Engineer: The target is a bacterial GCN5 family acetyltransferase.

Target sequence: MKIRRATYEDLPDLLRLYGFLQSDDPVPDFRDAAVHRHWEAILRDPRLLYFVAEAEGKVASTCTLTLIPNLNRAMRPYGLIENVVTDPDFRQQGLATGVLHAALAQAWREGCYKVMLLTGSKKAETLRFYEKAGFLRGIKTGFIAYPE

Starting binder: SIKEKILKKLKAQKNAEEGFNFLVEVVMLGIKAQKKVGYKILKQFLQDNAKDLQKLIRTNKKFKDLFNTAKIYAEKIGQQGVYDAFLEVDKGLQ

Folding the sequences together gives this model.
Amino acid sequence: MKIRRATYEDLPDLLRLYGFLQSDDPVPDFRDAAVHRHWEAILRDPRLLYFVAEAEGKVASTCTLTLIPNLNRAMRPYGLIENVVTDPDFRQQGLATGVLHAALAQAWREGCYKVMLLTGSKKAETLRFYEKAGFLRGIKTGFIAYPE
Amino acid sequence: SIKEKILKKLKAQKNAEEGFNFLVEVVMLGIKAQKKVGYKILKQFLQDNAKDLQKLIRTNKKFKDLFNTAKIYAEKIGQQGVYDAFLEVDKGLQ
């Protein structure tokens, strides 16, 4: 497997992978020029970091890392990881761990004092997976608000 | 082979529009080996079908938008030979 930063060419594969996430919204169409322009804007932003894992000639796992500037903690940034997804045909091969480790390593190089993520899963297997990837469970209480 | 399979499916398409749509899918969503071969086939397809594609671009806005998206994509990913073939199709437009 190969772990790397996402490039412009990865847009169709990223959208395909997002199709495996549970969401009420349709996945954007890779044929739409506006989607390509949006991806270009993301790629120009130094705080929005996308990671991918390649296996068997296919982009099979991804996560995103957002670097959040901060005044507190001696102005050190912190990170947020979102959109962790692995192609179901490539699960149990360490791909998700690989992208998470690459994201963490980059966050530490950027001076982050912590990296956070949230999961909606209550499954012990999922919680153990994130713990083995280097995250501590139960340190903070998560809250979510939605519009309306 | 991968090339033979892609060419067979391309020849089964009804017209130049459907052929182009198929090749865009190959080069954007195929596995790496399919994408590599797909760009070579797309280059030749653009050269062989320029008149039909020009007619489609003039008469079908949805196709024009897809054509331009694929052209820009080829440029940005460094597929210069394919991008140049796109530009040659464009030269026949008014």
């Amino acid at each position: 497997m190969k772990i790397r930063r996402a490039t412009y060419e990865d847009l169709p594969d990223l959208l395909r992978l997002y199709g495996f996430l549970q969401s009420d919204d349709p996945v954007p169409d890779f044929r739409d020029a506006a989607v390509h322009r949006h991806w270009e804007a993301i790629l120009r932003d130094p705080r929005l970091l996308y990671f991918v894992a390649e296996a068997e000639g296919k982009v099979a796992s991804t996560c995103t890392l957002t670097l959040i500037p901060n005044l507190n903690r001696a102005m050190r940034p912190y990170g947020l990881i979102e959109n962790v997804v692995t192609d179901p045909d490539f699960r149990q091969q360490g791909l998700a761990t690989g992208v998470l480790h690459a994201a963490l390593a980059q966050a530490w190089r950027e001076g982050c004092y912590k990296v956070m993520l949230l999961t909606g899963s209550k499954k012990a297997e999922t919680l153990r997976f994130y713990e083995k990837a280097g995250f501590l469970r139960g340190i903070k209480t998560g809250f979510i608000a939605y519009p309306e | 082979s991968i090339k033979e399979k892609i060419l067979k499916k391309l020849k089964a398409q009804k017209n130049a529009e459907e052929g182009f749509n198929f090749l865009v899918e190959v080069v954007m969503l195929g596995i790496k080996a399919q994408k590599k071969v797909g760009y070579k086939i797309l280059k030749q397809f653009l050269q062989d079908n320029a008149k039909d594609l020009q007619k489609l671009i003039r008469t079908n806005k949805k196709f024009k938008d897809l054509f331009n998206t694929a052209k820009i994509y080829a440029e940005k990913i460094g597929q210069q030979g394919v991008y140049d073939a796109f530009l040659e199709v464009d030269k026949g437009l008014q």

Analyst: Every structure and binding outcome here is computed, and none is measured.

Engineer: The first step is K32T. Binder K32, in helix 3, forms a salt bridge with target E54 and lies against G57, backbone bonded to backbone. Is the variant predicted to be a better binder, worse, or equivalent?

Analyst: Predicted to be far worse. Threonine hydrogen-bonds to the G57 backbone but loses the salt bridge, probably because it is short and uncharged.

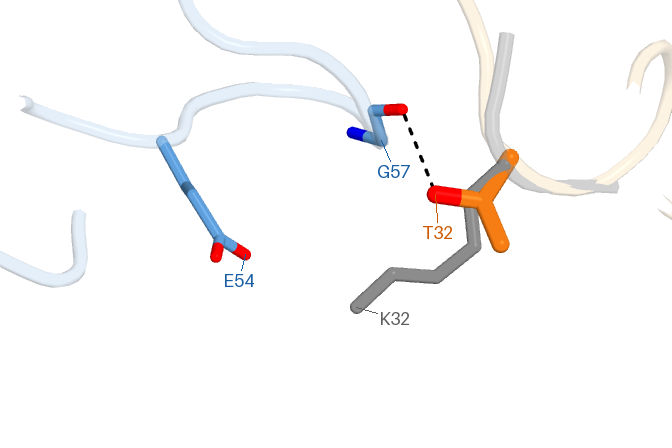
K32T beside target E54 and G57, with the old side chain gray, the new one orange and target residues blue. Here and below, any dashes link polar atoms that lie close in one sampled model; the text follows the consensus of the predictions, so the two can differ.

Engineer: What does L29N+K32G+K35R+Y73Q do to predicted affinity? Besides K32, it replaces binder L29, against target P12 and F30; K35, paired with target D13; and Y73, against target Y8, E9, P12 and H36.

Analyst: It lowers predicted affinity sharply, leaving no reliable bound arrangement. Losing so much nonpolar surface may be responsible, but no single mutation can be blamed.

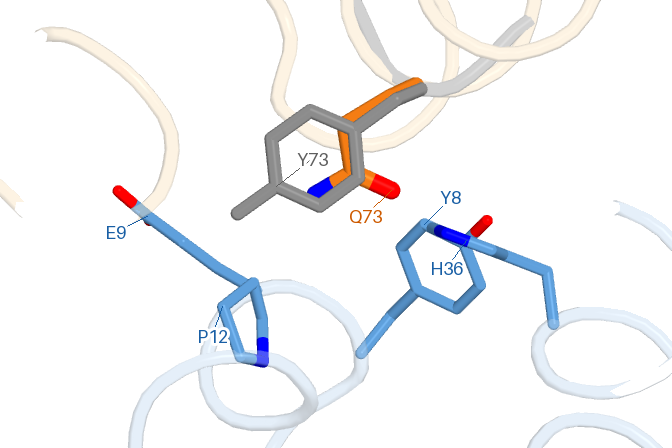
Y73Q, laid onto the earlier design's pose, with target Y8, E9, P12 and H36.

Engineer: Binder I31, in a loop, only grazes target G57. Is I31Y predicted to bind more tightly than the current lead?

Analyst: Yes, more tightly in the prediction, so it becomes the lead. Tyrosine rests against target K58, and binder L29 gains contact with target R16. The ring likely reaches surface that isoleucine cannot.

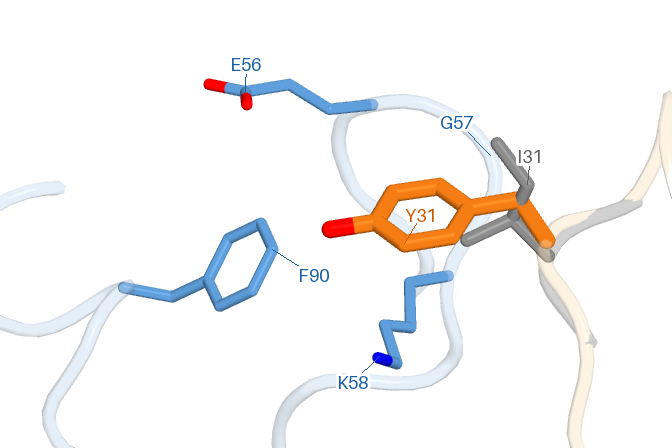
I31Y with target E56, G57, K58 and F90.

Engineer: Binder I77, in helix 4, sits against target Y8 and E9. Can I order I77H without worrying about a predicted loss of binding?

Analyst: No, predicted binding drops steeply. Histidine hydrogen-bonds to the E9 backbone but leaves Y8. Elsewhere, binder N21 gains a hydrogen bond to target R31, while binder E25 loses its salt bridge there. Nonpolar contact with Y8 may matter more than the new bonds.

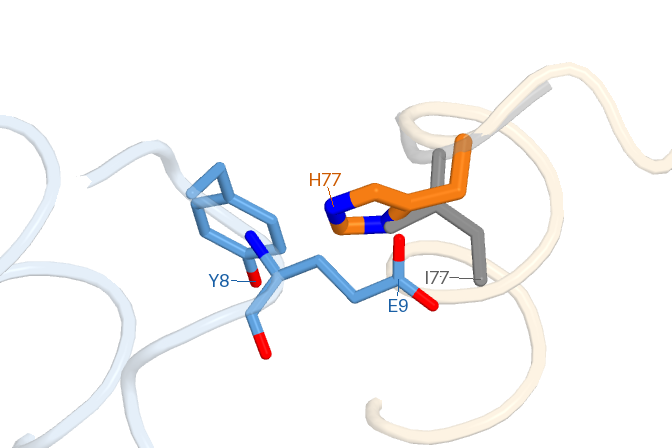
I77H with target Y8 and E9.

Engineer: In the current lead, binder K32 touches target G57 but shows no E54 salt bridge. Evaluate K32R: better, worse, or equivalent?

Analyst: Predicted to be equivalent, so lysine stays. Arginine keeps G57 and bridges to E54, yet brings no clear gain. Either long, positive side chain seems to suit this spot.

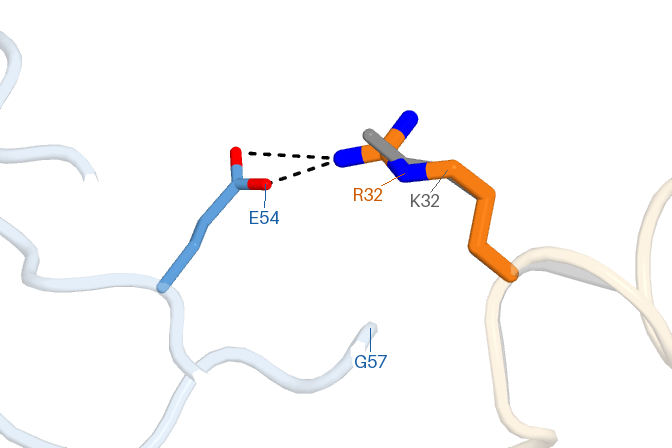
K32R with target E54 and G57.

Engineer: What does I77R do, replacing the isoleucine against target Y8 and E9?

Analyst: It greatly lowers predicted affinity. Arginine touches E9 without forming a salt bridge and loses Y8, and binder E25 again parts from target R31. This site appears to favor nonpolar contact despite the nearby acid.

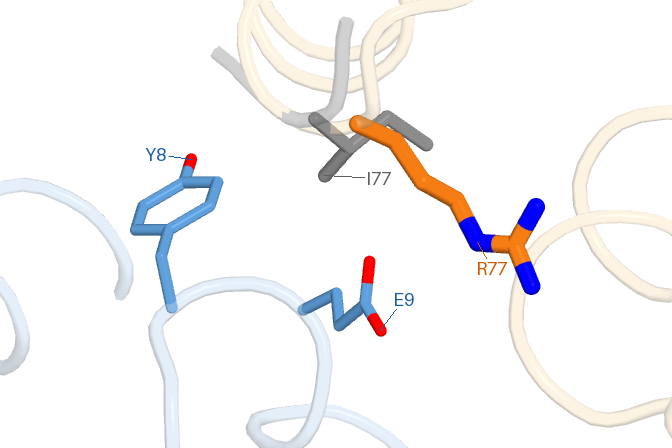
I77R with target Y8 and E9.

Engineer: Binder L29, in helix 2, now meets target P12, R16 and F30, while Y73, in helix 4, covers target Y8, E9, P12 and H36. Is L29Q+Y73H expected to bind more tightly?

Analyst: No, it is predicted to bind far less tightly, with no dependable placement on the target. More polar side chains plausibly suit the surface around P12 poorly, though their effects can't be separated.

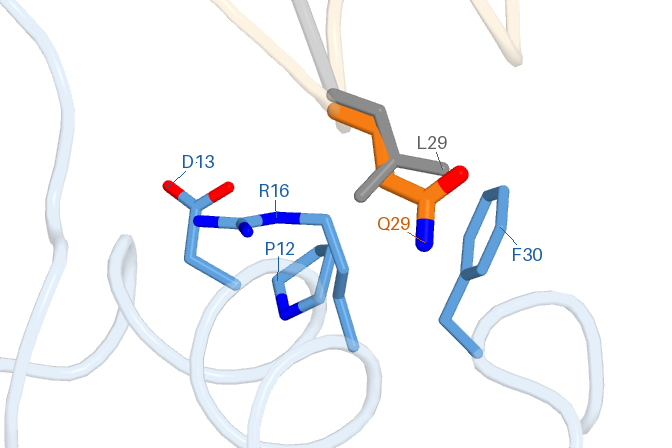
L29Q with target P12, D13, R16 and F30.

Engineer: Can I safely order Y31F+I77V? Binder Y31 touches target K58, and I77 touches target Y8 and E9.

Analyst: Yes, predicted binding holds steady, and the lead is unchanged. Both replacements keep those contacts, suggesting that a ring at 31 and a branched nonpolar group at 77 suffice. Binder E25 loses its bridge here too, so that loss alone is unlikely to explain the earlier drops.

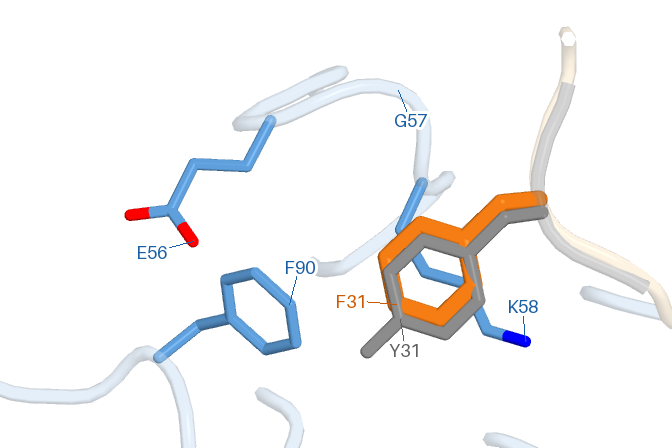
Y31F with target E56, G57, K58 and F90.

Engineer: Evaluate K32L, at the lysine lying against target G57: better, worse, or equivalent?

Analyst: Far worse, by prediction. Leucine preserves the G57 contacts, while binder E25 loses target R31. The contacts don't explain so large a fall, but positive charge near target E54 may help even without a steady salt bridge.

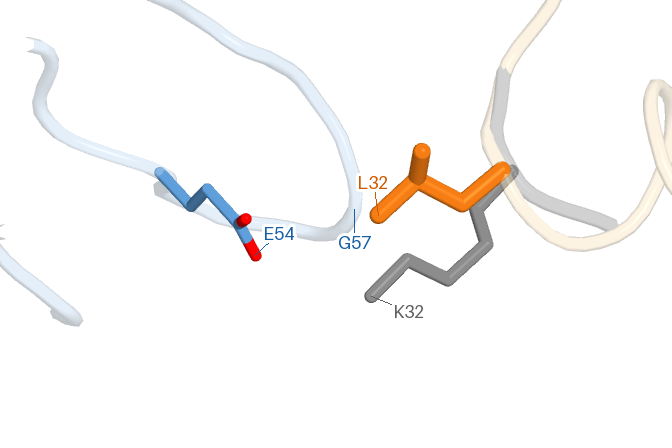
K32L with target E54 and G57.

Engineer: What does A33E+Y73F do? Binder A33, in helix 3, has no lasting target contact. Y73 covers target Y8, E9, P12 and H36 and hydrogen-bonds to the E9 backbone.

Analyst: It raises predicted affinity, and both mutations join the lead. Phenylalanine covers the same residues without the hydrogen bond, so the hydroxyl looks dispensable. E33 makes no lasting contact, and it is unclear which mutation brings the gain.

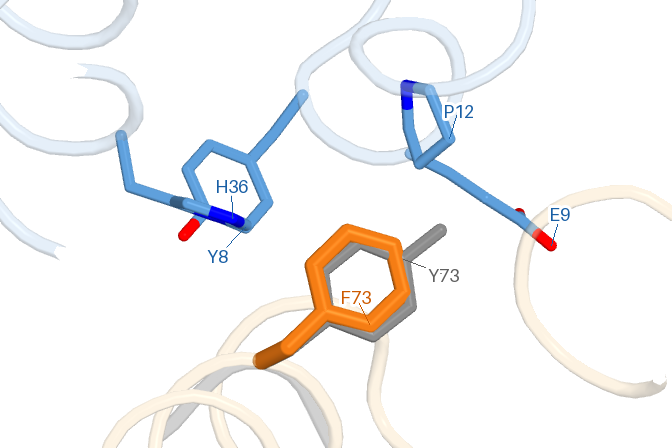
Y73F with target Y8, E9, P12 and H36.

Engineer: Is V26I+Y31D+K76R+Q79E predicted to bind more tightly? Binder V26 and Q79 have no stable target contacts, Y31 touches target K58, and K76 lies against target Y8 and E40, forming a salt bridge with the latter.

Analyst: No, much less tightly in the model. R76 keeps Y8 and the bridge but fits less closely against E40. D31 only brushes G57 and K58, and I26 and E79 stay out of contact. Shortening position 31 is one plausible cause.

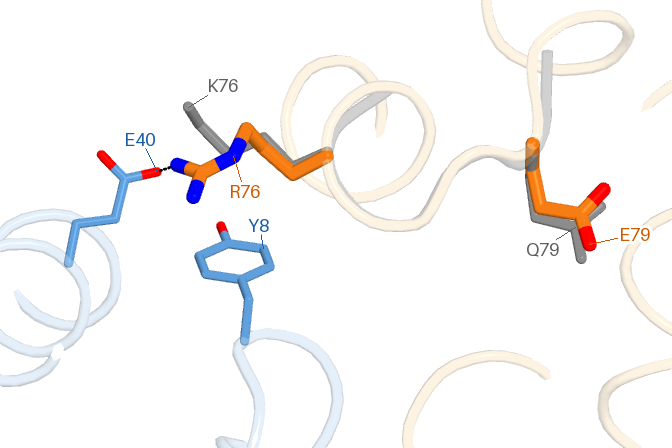
K76R and Q79E with target Y8 and E40.

Engineer: Binder Y83, in helix 5, makes no consistent target contact. Can I order Y83F without losing predicted binding?

Analyst: Yes, binding is expected to hold steady, and the lead keeps tyrosine. Phenylalanine also stays off the target, which probably explains the indifference.

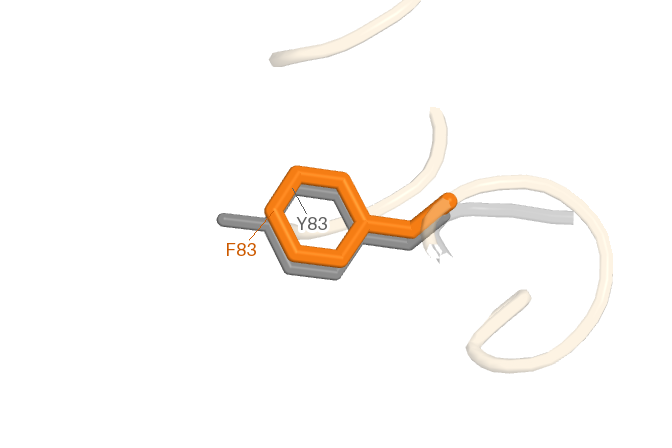
Y83F, with no target residue close enough to draw.

Engineer: Evaluate I2V+K32R+Y39R+A70V. Binder K32 touches target G57, while I2, Y39 and A70 have no persistent target contacts.

Analyst: A better binder, by prediction, and all four carry forward. R32 bridges to target E54, R39 in helix 3 bridges to target E9, and binder Y31 gains target G57. V2 and V70 remain out of contact. Since K32R alone was neutral, the E9 bridge is an attractive explanation, but it isn't isolated.

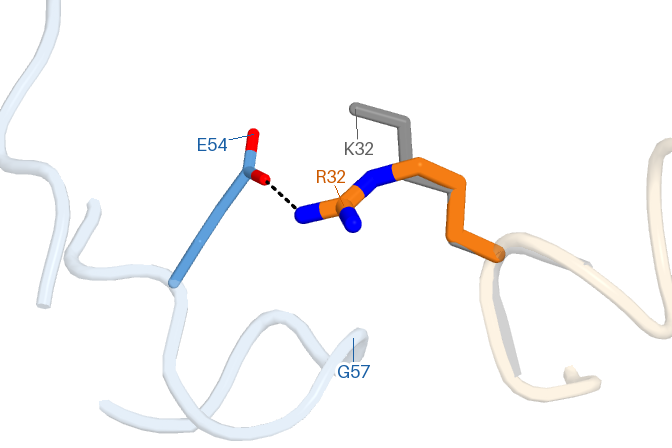
K32R with target E54 and G57.

Engineer: What does L29K+R32F+L66I+I77D do? On the target, L29 meets P12, R16 and F30; R32 meets E54 and G57; L66 meets R31; and I77 meets Y8 and E9.

Analyst: It cuts predicted affinity heavily. F32 spreads over target E54, G57, K58 and V59 but cannot form a salt bridge, and I66 keeps its contact. K29 disengages, D77 puts negative charge beside E9, and binder R39 loses its bridge. Repulsion and lost nonpolar contact probably both contribute.

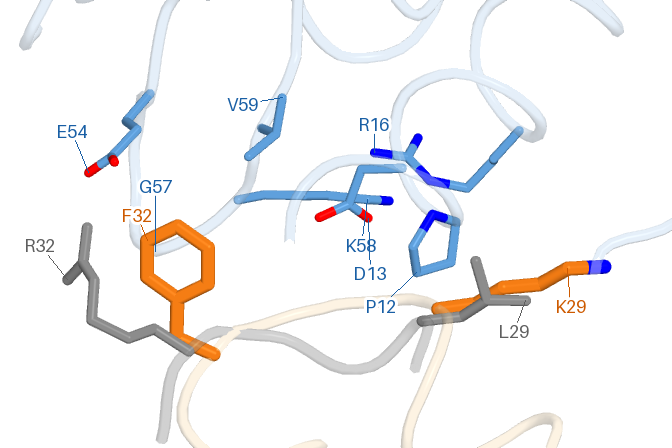
R32F and L29K with target P12, D13, R16, E54, G57, K58 and V59.

Engineer: Is L29E+Y31H+R32M+R39K expected to bind more tightly? Binder L29 and R32 sit as before, Y31 touches target G57 and K58, and R39 pairs with target E9.

Analyst: No, far less tightly, as modelled. E29 retains only target F30, and M32 touches E54 without a salt bridge. H31 keeps K58 and bonds to the target E56 backbone, while K39 preserves its bridge. Binder F73 also loses P12, and I77 loses Y8, suggesting that the nonpolar center loosens.

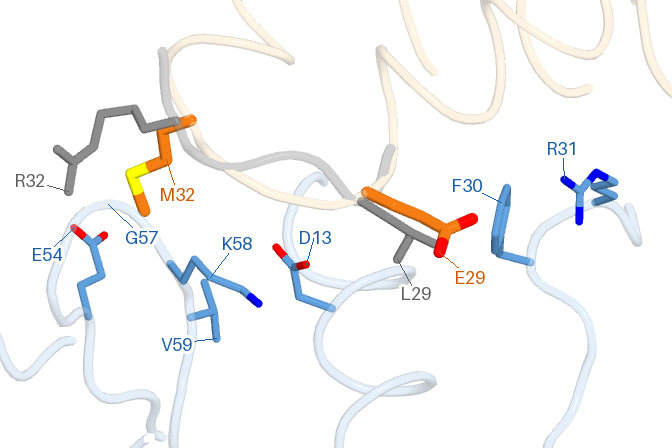
R32M and L29E with target D13, F30, R31, E54, G57, K58 and V59.

Engineer: Can I order E25Y+L29W+F73Y+I77M without worry? Binder E25, in helix 2, pairs with target R31. L29 and F73 flank target P12, and I77 meets target Y8 and E9.

Analyst: No, a large drop is predicted, and the binder finds no convincing position. Tryptophan might crowd the site around P12, but without a trustworthy structure that is a guess.

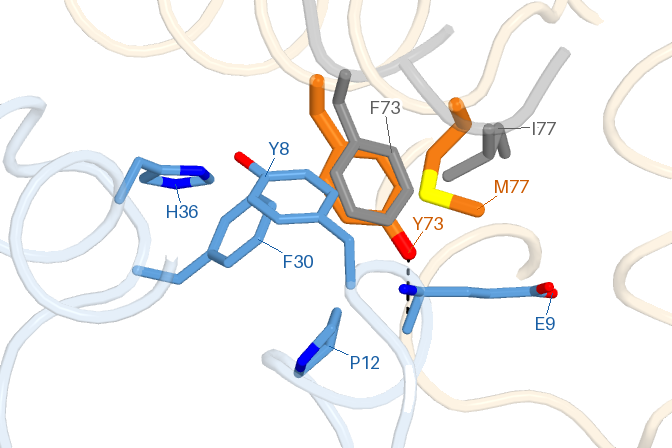
F73Y and I77M with target Y8, E9, P12, F30 and H36.

Engineer: Evaluate E25Y+Y31R. Binder E25 pairs with target R31, and binder Y31 lies against target G57 and K58.

Analyst: Equivalent in the prediction, so the lead stands. Y25 has no lasting contact. The binder's new arginine keeps K58 and forms a salt bridge and a backbone hydrogen bond with target E56. Gains and losses may cancel, or both may be small.

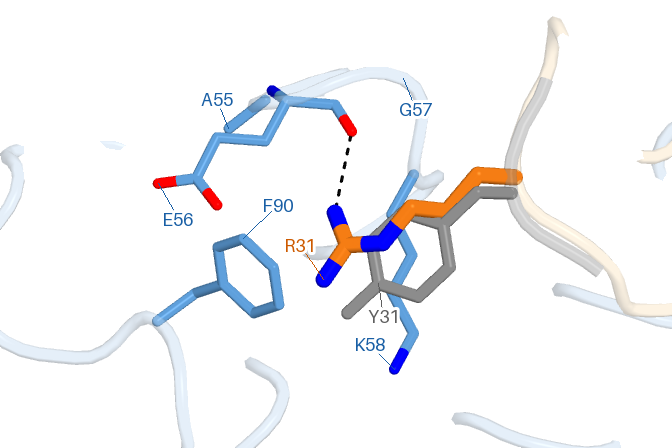
Y31R with target A55, E56, G57, K58 and F90.

Engineer: Which design is best overall?

Analyst: The one carrying I2V+I31Y+K32R+A33E+Y39R+A70V+Y73F. It is predicted to bind far better than the start, with a confidently modelled interface.

Final binder: SVKEKILKKLKAQKNAEEGFNFLVEVVMLGYREQKKVGRKILKQFLQDNAKDLQKLIRTNKKFKDLFNTVKIFAEKIGQQGVYDAFLEVDKGLQ

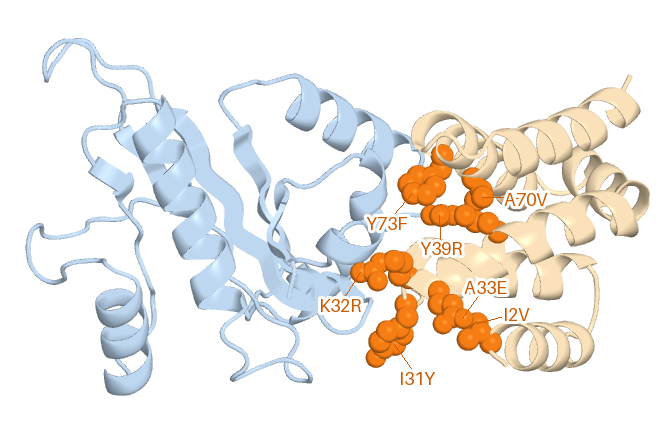
The final complex, target pale blue and binder pale orange, with side chains that differ from the start as orange spheres.

Engineer: What does this target want from a binder?

Analyst: The predictions favor a nonpolar center: binder M28 and L29 against target P12 and F30, an aromatic ring at 73 across target Y8, E9, P12 and H36, and isoleucine or valine at 77 against Y8. Binder position 31 does well with a ring or long side chain reaching target K58.

Around that center, they favor positive residues facing the target's acids: lysine or arginine at 32 near E54, K35 at D13, R39 at E9 and K76 at E40. Binder L66 and T69 add contact with target R31 and H36, while the E25 salt bridge looks negotiable.

They argue against uncharged residues at 32 and polar or charged ones at 77. Polar replacements at 29 and 73 also fare badly, though that evidence comes only from combined mutations.